A nanobody against an actinomycete DUF7455 protein

The starting design was a nanobody of 122 residues, set against a DUF7455 domain-containing protein from Actinomycetes. All structures described here were modeled, and every effect on binding should be read as a prediction drawn from them, not a measurement.

Target sequence: MNSTLTPPPETVAPPAADERCDRCNAAGKLRITLVSGSELVFCGHHANKYAEDLVKITERFATEPDFSWRGADLMAN

Starting design: QVQLQESGGGLVQPGGSLRLSCAASGFTGNYLGSSWVRQAPGEGREWVSSINGNTGRTYYDDSVKGRFTIARDNVKNTLYLLMDSLKSDDTAVYYCTTVPDYGDDSIGVEVWGQGTQVTVSS

Predicted structure:
Amino acid sequence: MNSTLTPPPETVAPPAADERCDRCNAAGKLRITLVSGSELVFCGHHANKYAEDLVKITERFATEPDFSWRGADLMAN
Amino acid sequence: QVQLQESGGGLVQPGGSLRLSCAASGFTGNYLGSSWVRQAPGEGREWVSSINGNTGRTYYDDSVKGRFTIARDNVKNTLYLLMDSLKSDDTAVYYCTTVPDYGDDSIGVEVWGQGTQVTVSS
């Protein structure tokens, strides 16, 4: 997981190929940034299972291009 | 409910060292992650460092890398920030934060402590 920032780019990147879900250690599909500035990474399963909880703590997020995160719909509307 | 309390702040000369502690009470289960965040007078909050609850991997803002060390004592359920080579720019209130992991049922909201003042005399 990469929580180090270069001089503040606005962009949040999707999880890298070797990044693992912070809940279960499977391949990461979602990266979120919290209000504190810290980051968490989730696999597709946990990203969607906990979407309602995660939107409460997410300031910014990025997903792999092929992954549809249920939380994105919750935050948009 | 989970409550966090920081301690170990104080007044120190430039180049000095401090060790901050963050004790959790009310719940001692797992955490997805824990962080230190600081706020200088008249400034916004600035993320300092994080530690992952599952892997133990540590992360640092560039401004503190090489000088600060985050650590977690799982037996005492206490988060630490070891600060070396302190500078006047490090003067701030330091907060610890934690995201509780309630198992398969839910993930908690981010919990914040009350803060501890660190002052590095110029």
């Amino acid at each position: 997981m990469n929580s180090t920032l270069t001089p503040p780019p606005e962009t949040v990147a999707p999880p890298a190929a070797d990044e693992r879900c912070d809940r279960c250690n499977a391949a990461g599909k979602l990266r979120i940034t919290l209000v504190s500035g810290s980051e968490l990474v989730f696999c597709g399963h946990h990203a969607n299972k906990y979407a309602e909880d995660l939107v409460k703590i997410t300031e910014r997020f990025a997903t792999e291009p092929d992954f549809s995160w249920r939380g994105a719909d919750l935050m948009a509307n | 409910q989970v409550q966090l309390q920081e301690s170990g702040g104080g007044l120190v000369q430039p180049g000095g060292s401090l060790r901050l502690s963050c004790a959790a009470s009310g719940f001692t289960g797992n955490y997805l992650g824990s962080s230190w965040v600081r706020q200088a007078p008249g400034e916004g909050r600035e993320w300092v460092s994080s530690i992952n609850g599952n892997t133990g991997r540590t992360y640092y803002d560039d401004s503190v890398k090489g000088r600060f060390t985050i650590a977690r004592d799982n037996v005492k359920n206490t988060l630490y920030l070891l600060m070396d080579s302190l500078k006047s720019d490090d003067t701030a209130v330091y907060y610890c934060t934690t995201v509780p992991d309630y198992g398969d049922d839910s993930i908690g909201v981010e919990v914040w402590g009350q803060g501890t003042q660190v002052t590095v005399s110029s």

Residues are numbered sequentially along each chain, not by an antibody scheme. The nanobody's framework residues Val37, Trp47 and Trp112 gathered around target Ser36. Leu32 in CDR1 lay against target Leu40, Phe42 and the loop carrying Asp22 and Arg23, while Asn52 in CDR2 hydrogen-bonded to that aspartate. CDR3 spanned the site, with Asp101 forming a salt bridge to target Arg23, Glu110 hydrogen-bonding to target Ser36, and Asp104, Ile107 and Val109 following the target's helical stretch from Lys49 to Ile57.

The first trial changed Tyr59 to Ile, at a CDR2 position with no lasting contact to the target. Predicted affinity stayed about level, and the starting sequence remained the working design. The isoleucine did not engage the target either, and binder Trp47 lost touch with target Ser36 at no evident cost.

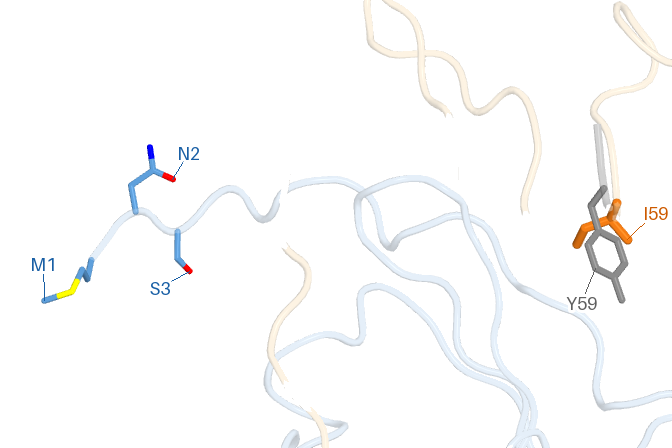
Tyr59 to Ile, with the old side chain in gray, the new one in orange, and target Met1, Asn2 and Ser3 in blue. Only one of the repeated predictions is pictured each time, with dashes for its possible hydrogen bonds; a bond that most other predictions lack is treated as absent in the text.

In CDR3, Ser106 only grazed target Tyr50 and Asp53. Mutating Ser106 to His gave a better predicted binder, which became the working design. The histidine hydrogen-bonded to Asp53, while binder Trp47 again left target Ser36. The longer side chain probably helped by reaching an acidic group that serine had scarcely met.

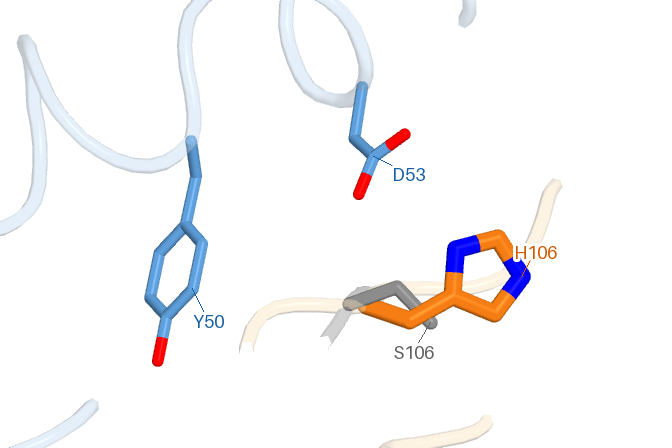
Ser106 to His, shown with target Tyr50 and Asp53.

The next mutation, Val109 to Arg, replaced a CDR3 residue that rested on target Ile57. The variant ranked about the same and was not kept. Arginine retained the Ile57 contact and also lay along target Lys56. Its hydrocarbon stem could evidently stand in for valine, but added contact with another positively charged residue brought no clear benefit.

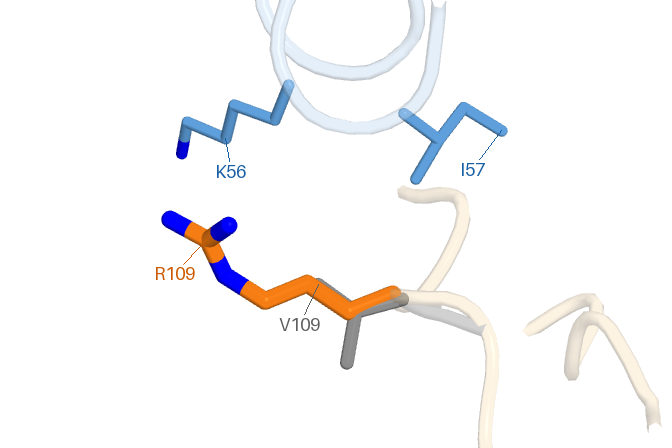
Val109 to Arg, shown with target Lys56 and Ile57.

Leu32 to Pro altered the CDR1 side chain seated against target Asp22, Arg23, Leu40 and Phe42. Predicted affinity fell, and leucine was retained. Proline only brushed Asp22 and Leu40, and binder Trp47 lost contact with target Ser38. New hydrogen bonds from binder Ser35 and Asn54 did not compensate. The compact ring probably could not cover the hydrophobic patch as leucine had, and it may also have constrained the loop.

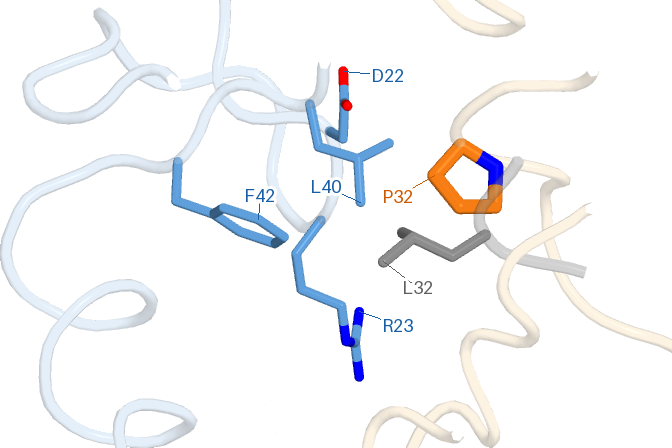
Leu32 to Pro, shown with target Asp22, Arg23, Leu40 and Phe42.

Val99, near the base of CDR3, made only glancing contact with target Leu34 and Ile57. With the mutation Val99 to Asp, the design ranked far worse and was discarded. The variant could not be placed reliably on the target, so its contacts could not be described. A plausible cause was the cost of stripping water from a carboxylate beside hydrophobic residues that offered it no partner.

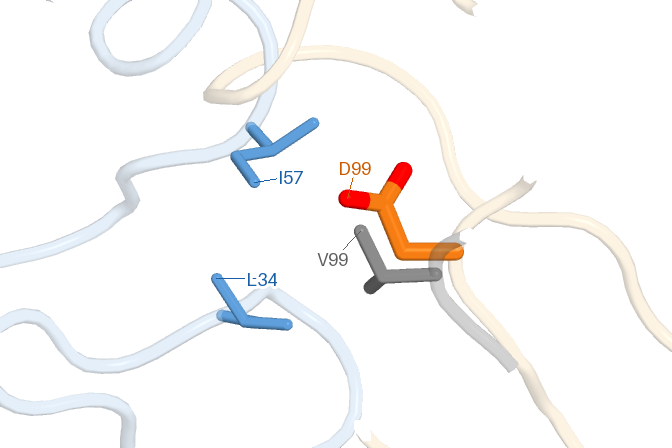
Val99 to Asp, with the variant laid onto the earlier design's pose beside target Leu34 and Ile57.

His106 to Arg exchanged the CDR3 residue that hydrogen-bonded to target Asp53. Predicted binding was essentially unchanged, so histidine stayed. Arginine lay against Asp53 and formed a salt bridge with it, but also came close to the positive charge of target Lys56. Attraction and repulsion may have roughly canceled.

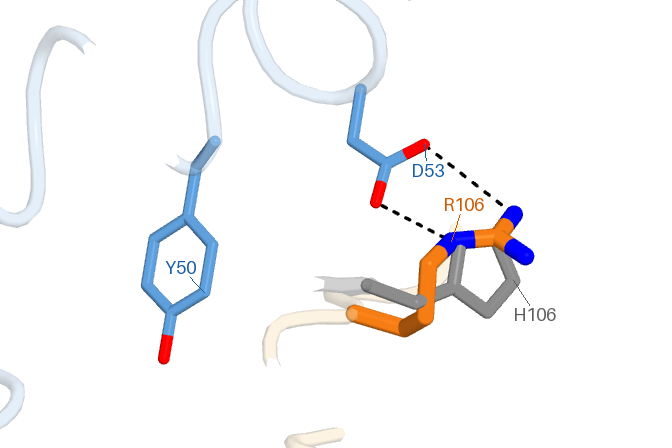
His106 to Arg, shown with target Tyr50 and Asp53.

In CDR2, Asn52 sat against target Asp22 and hydrogen-bonded to it. When a trial changed Asn52 to His, predicted affinity rose, and the mutation joined His106 in the working design. Histidine preserved the Asp22 interactions, reached target Leu40 and hydrogen-bonded to the backbone of target Glu39. Nearby, binder Asn54 moved its hydrogen bonding from the backbone of target Asp22 to that of Cys21 and Cys24. Binder Leu32 lost touch with target Arg23, as did Val37 with target Ser36. The likely advantage was a ring able to link the target's loop to its neighboring strand.

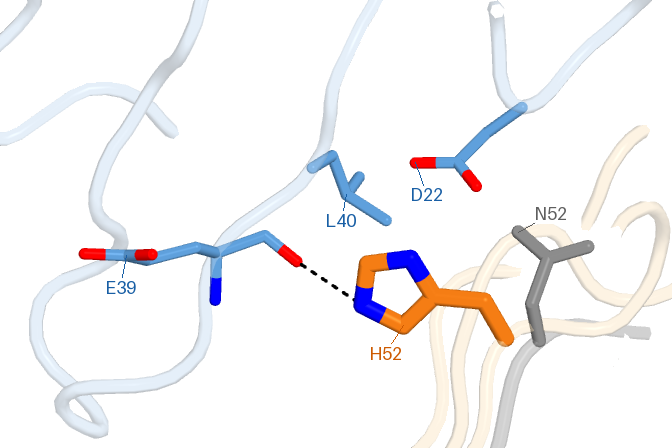
Asn52 to His, shown with target Asp22, Glu39 and Leu40.

Val109 to Arg was then tried with His52 present and the valine still resting on target Ile57. Again the ranking hardly moved, and valine was retained. Arginine touched target Lys56 and Ile57 as before, suggesting that the change in CDR2 had little bearing on this end of the interface.

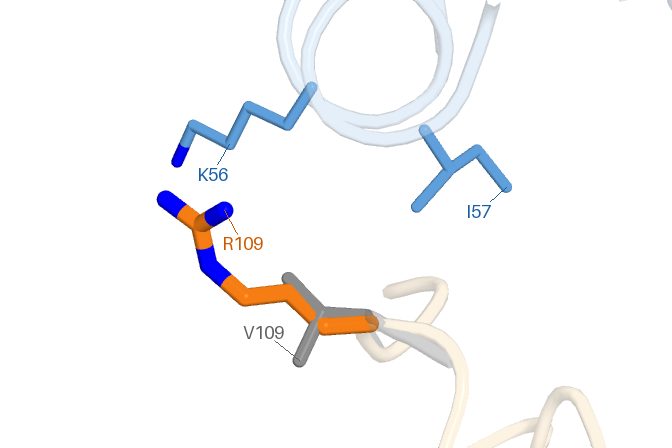
Val109 to Arg in the design carrying His52, shown with target Lys56 and Ile57.

Ile107 in CDR3 nestled against target Tyr50, Asp53 and Leu54, with a backbone hydrogen bond to Asp53. The mutation Ile107 to Lys produced a comparable predicted binder and was not adopted. Lysine merely skimmed target Asp53 and Lys56, and binder Val109 came away from target Ile57. The contacts did not explain why such losses cost so little.

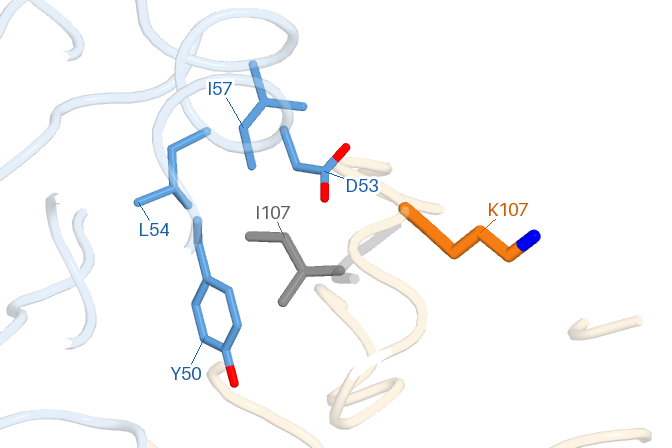
Ile107 to Lys, shown with target Tyr50, Asp53, Leu54 and Ile57.

Asn30 to Ser shortened a CDR1 residue that had no persistent partner on the target. The variant ranked alongside the working design, which was left as it was. Serine also stayed clear of the target, and an exchange of small polar residues away from the contact surface presumably had little to act on.

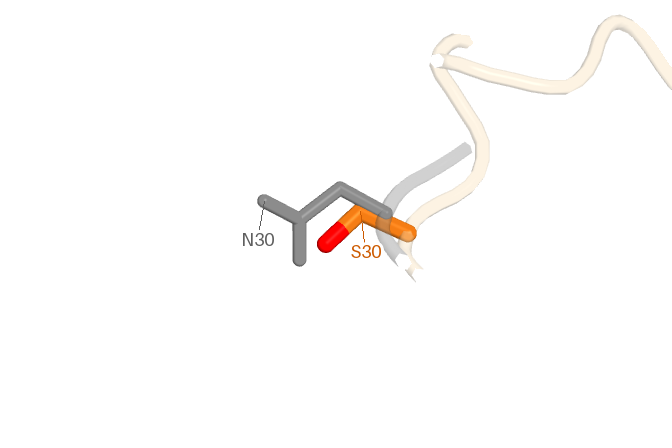
Asn30 to Ser, with no target residue close enough to be drawn.

The following trial changed Val99 to Phe, the valine now lying against target Leu40. Predicted affinity held about steady, and the mutation was not carried forward. The ring touched target Leu34, Leu40 and Ile57, but among other shifts, binder His52 lost contact with Leu40 and binder Val109 with Ile57. Phenylalanine may simply have taken over surface from its neighbors. Together with the aspartate result, this suggested that the position tolerated hydrophobic bulk much more readily than negative charge.

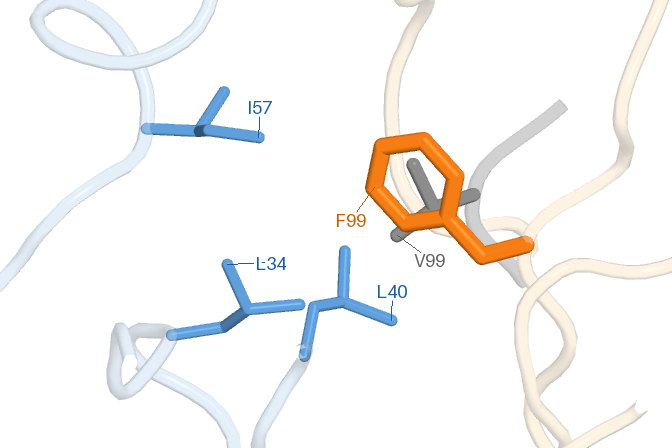
Val99 to Phe, shown with target Leu34, Leu40 and Ile57.

Asn54 in CDR2 touched target Asp22 and hydrogen-bonded to the backbone of target Cys21 and Cys24. Changing Asn54 to Asp made no appreciable difference to predicted binding, and asparagine stayed. The aspartate held no stable contact, perhaps because it lacked a side-chain donor and shared the charge of Asp22. Binder Leu32 regained target Arg23, so either that offset the loss or the asparagine's bonds had contributed little.

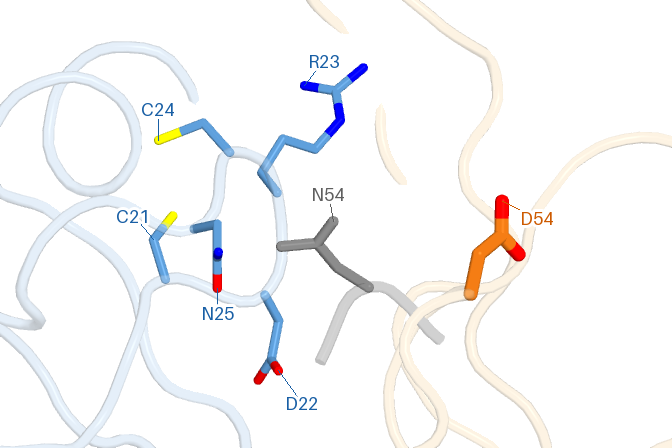
Asn54 to Asp, shown with target Cys21, Asp22, Arg23, Cys24 and Asn25.

Gly33 to Val added a side chain in CDR1 where glycine had made only faint contact with target Leu40. This variant was predicted to bind better and became the working design. Valine settled against Leu40, and binder Ser35 gained a hydrogen bond to target Ser38, although binder Trp47 and Asp101 no longer fitted closely against target Ser38 and Arg23, respectively. The small branched side chain probably filled a gap over the leucine and may have steadied the backbone.

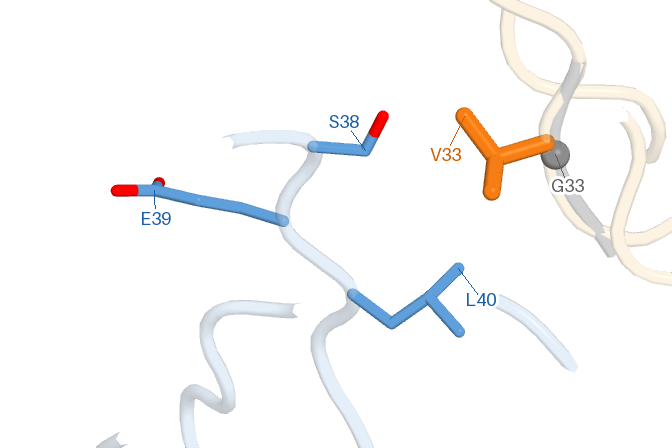
Gly33 to Val, shown with target Ser38, Glu39 and Leu40.

A reversion, His52 to Asn, replaced the ring that touched target Asp22, Leu40 and the Glu39 backbone. The result was a poorer predicted binder, so histidine remained. Asparagine still hydrogen-bonded to Asp22 but reached neither Glu39 nor Leu40. This supported the inference that histidine owed its advantage to contact with the strand, even with Val33 also covering Leu40.

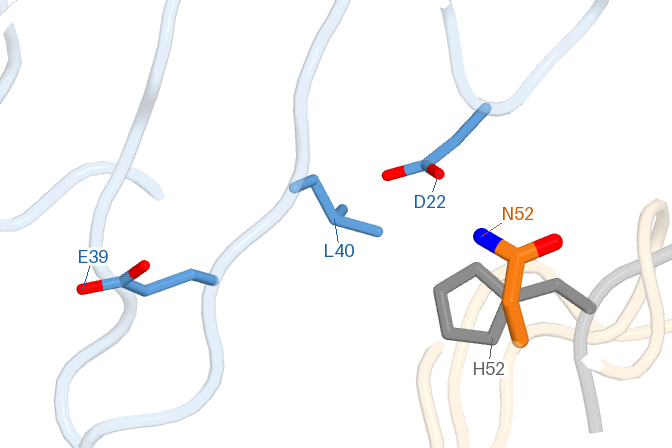
His52 to Asn, shown with target Asp22, Glu39 and Leu40.

His106 to Ser was also a reversion, at a residue that by now only skimmed target Tyr50 and Asp53. The two versions ranked about equally, and the working design kept histidine. Ser106 made a backbone hydrogen bond to target Arg23, and binder Asp104 gained a hydrogen bond to target Tyr50. The earlier benefit of histidine thus seemed to depend on context, since its bond to Asp53 had faded and the loop could find other partners.

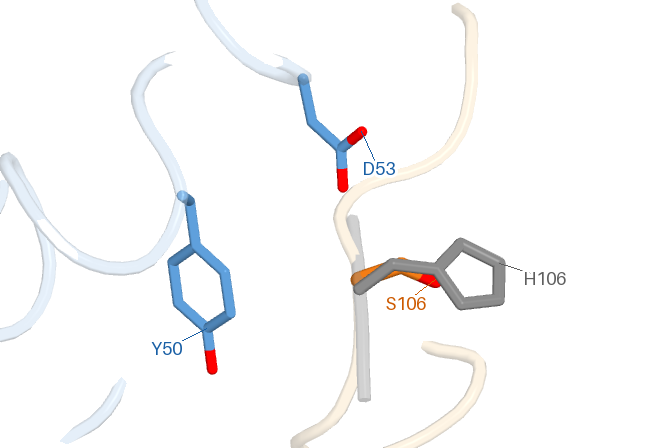
His106 to Ser, shown with target Tyr50 and Asp53.

Val33 to Phe enlarged the CDR1 side chain resting on target Leu40. Predicted affinity fell sharply, and valine was kept. Phenylalanine touched target Leu34 and Ser38 as well as Leu40, and binder Trp47 regained Ser38, so the contacts alone did not account for the fall. With valine preferred to both glycine and phenylalanine, the simplest reading was a space of limited size, in which an aromatic ring strained the surrounding fit.

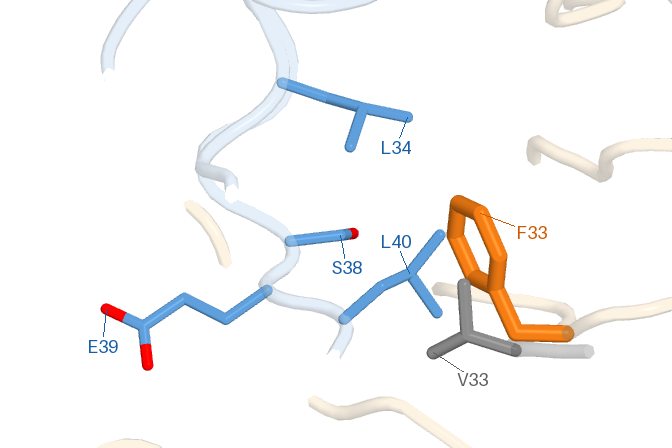
Val33 to Phe, shown with target Leu34, Ser38, Glu39 and Leu40.

Gly103 in CDR3 lightly touched target Arg23 and Tyr50. The mutation Gly103 to Thr left predicted affinity much as it was and was set aside. Threonine found no regular contact, while binder Asp105 formed a salt bridge with Arg23. This acidic part of the loop appeared able to rearrange with little net effect.

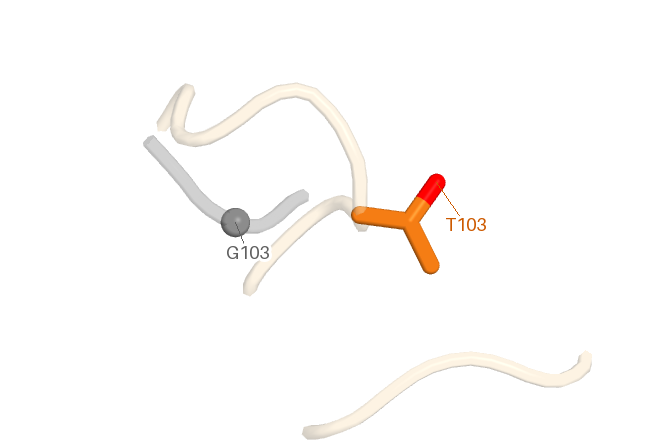
Gly103 to Thr, with the old binder laid onto the new pose and no target residue close enough to be drawn.

Ser35 to His changed the residue at the end of CDR1 that hydrogen-bonded to target Ser38. The variant was predicted to bind far worse, and serine stayed. Histidine lay against target Ser36 and Ser38 and hydrogen-bonded to Ser36, while binder Ser50 took up a bond to Ser38. These contacts gave no obvious reason for so large a loss, though the ring may have crowded a place where the target closely approached the nanobody framework.

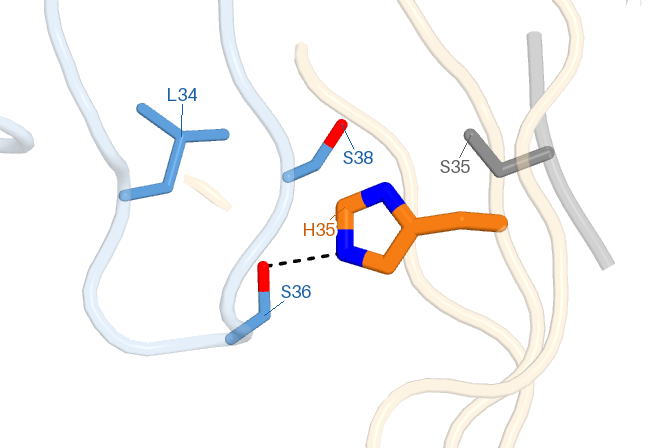
Ser35 to His, shown with target Leu34, Ser36 and Ser38.

The best design overall carried Gly33 to Val, Asn52 to His and Ser106 to His. It ranked far better than the starting design, and its interface was predicted with confidence.

Final design: QVQLQESGGGLVQPGGSLRLSCAASGFTGNYLVSSWVRQAPGEGREWVSSIHGNTGRTYYDDSVKGRFTIARDNVKNTLYLLMDSLKSDDTAVYYCTTVPDYGDDHIGVEVWGQGTQVTVSS

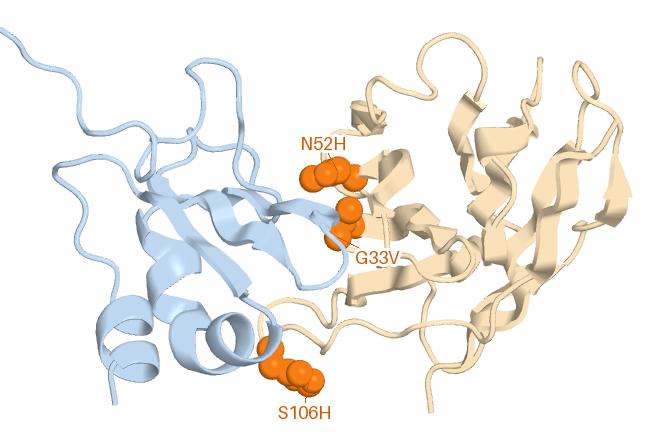
The final complex, with the target in pale blue, the binder in pale orange, and the side chains that differ from the start as orange spheres.

The predictions favored a binder that covered the target's hydrophobic surface around Leu40 with side chains of fitting size. On the binder, this meant leucine at position 32, reaching target Leu40 and Phe42, a small hydrophobic residue such as valine at 33, and histidine at 52 to join target Asp22 to the Glu39 backbone and Leu40. They also favored a small polar residue at binder position 35, facing target Ser38, and a nonpolar one at 99, where valine and phenylalanine served about equally.

Around this center, binder Val37, Trp47, Glu110 and Trp112 enclosed target Ser36 and Gly37, and binder Arg57, Asp101 and Asp104 formed salt bridges with target Asp18, Arg23 and Lys49, respectively, though none of these was tested by mutation. Binder positions 106, 107 and 109, along the target's helical stretch, were more permissive: His106 helped when introduced but later appeared dispensable, and arginine or lysine there brought no predicted gain. What the predictions disfavored was proline at 32, a return to asparagine at 52 and, most strongly, aspartate at 99 or a bulky ring at 33 or 35, even when that ring touched more of the target.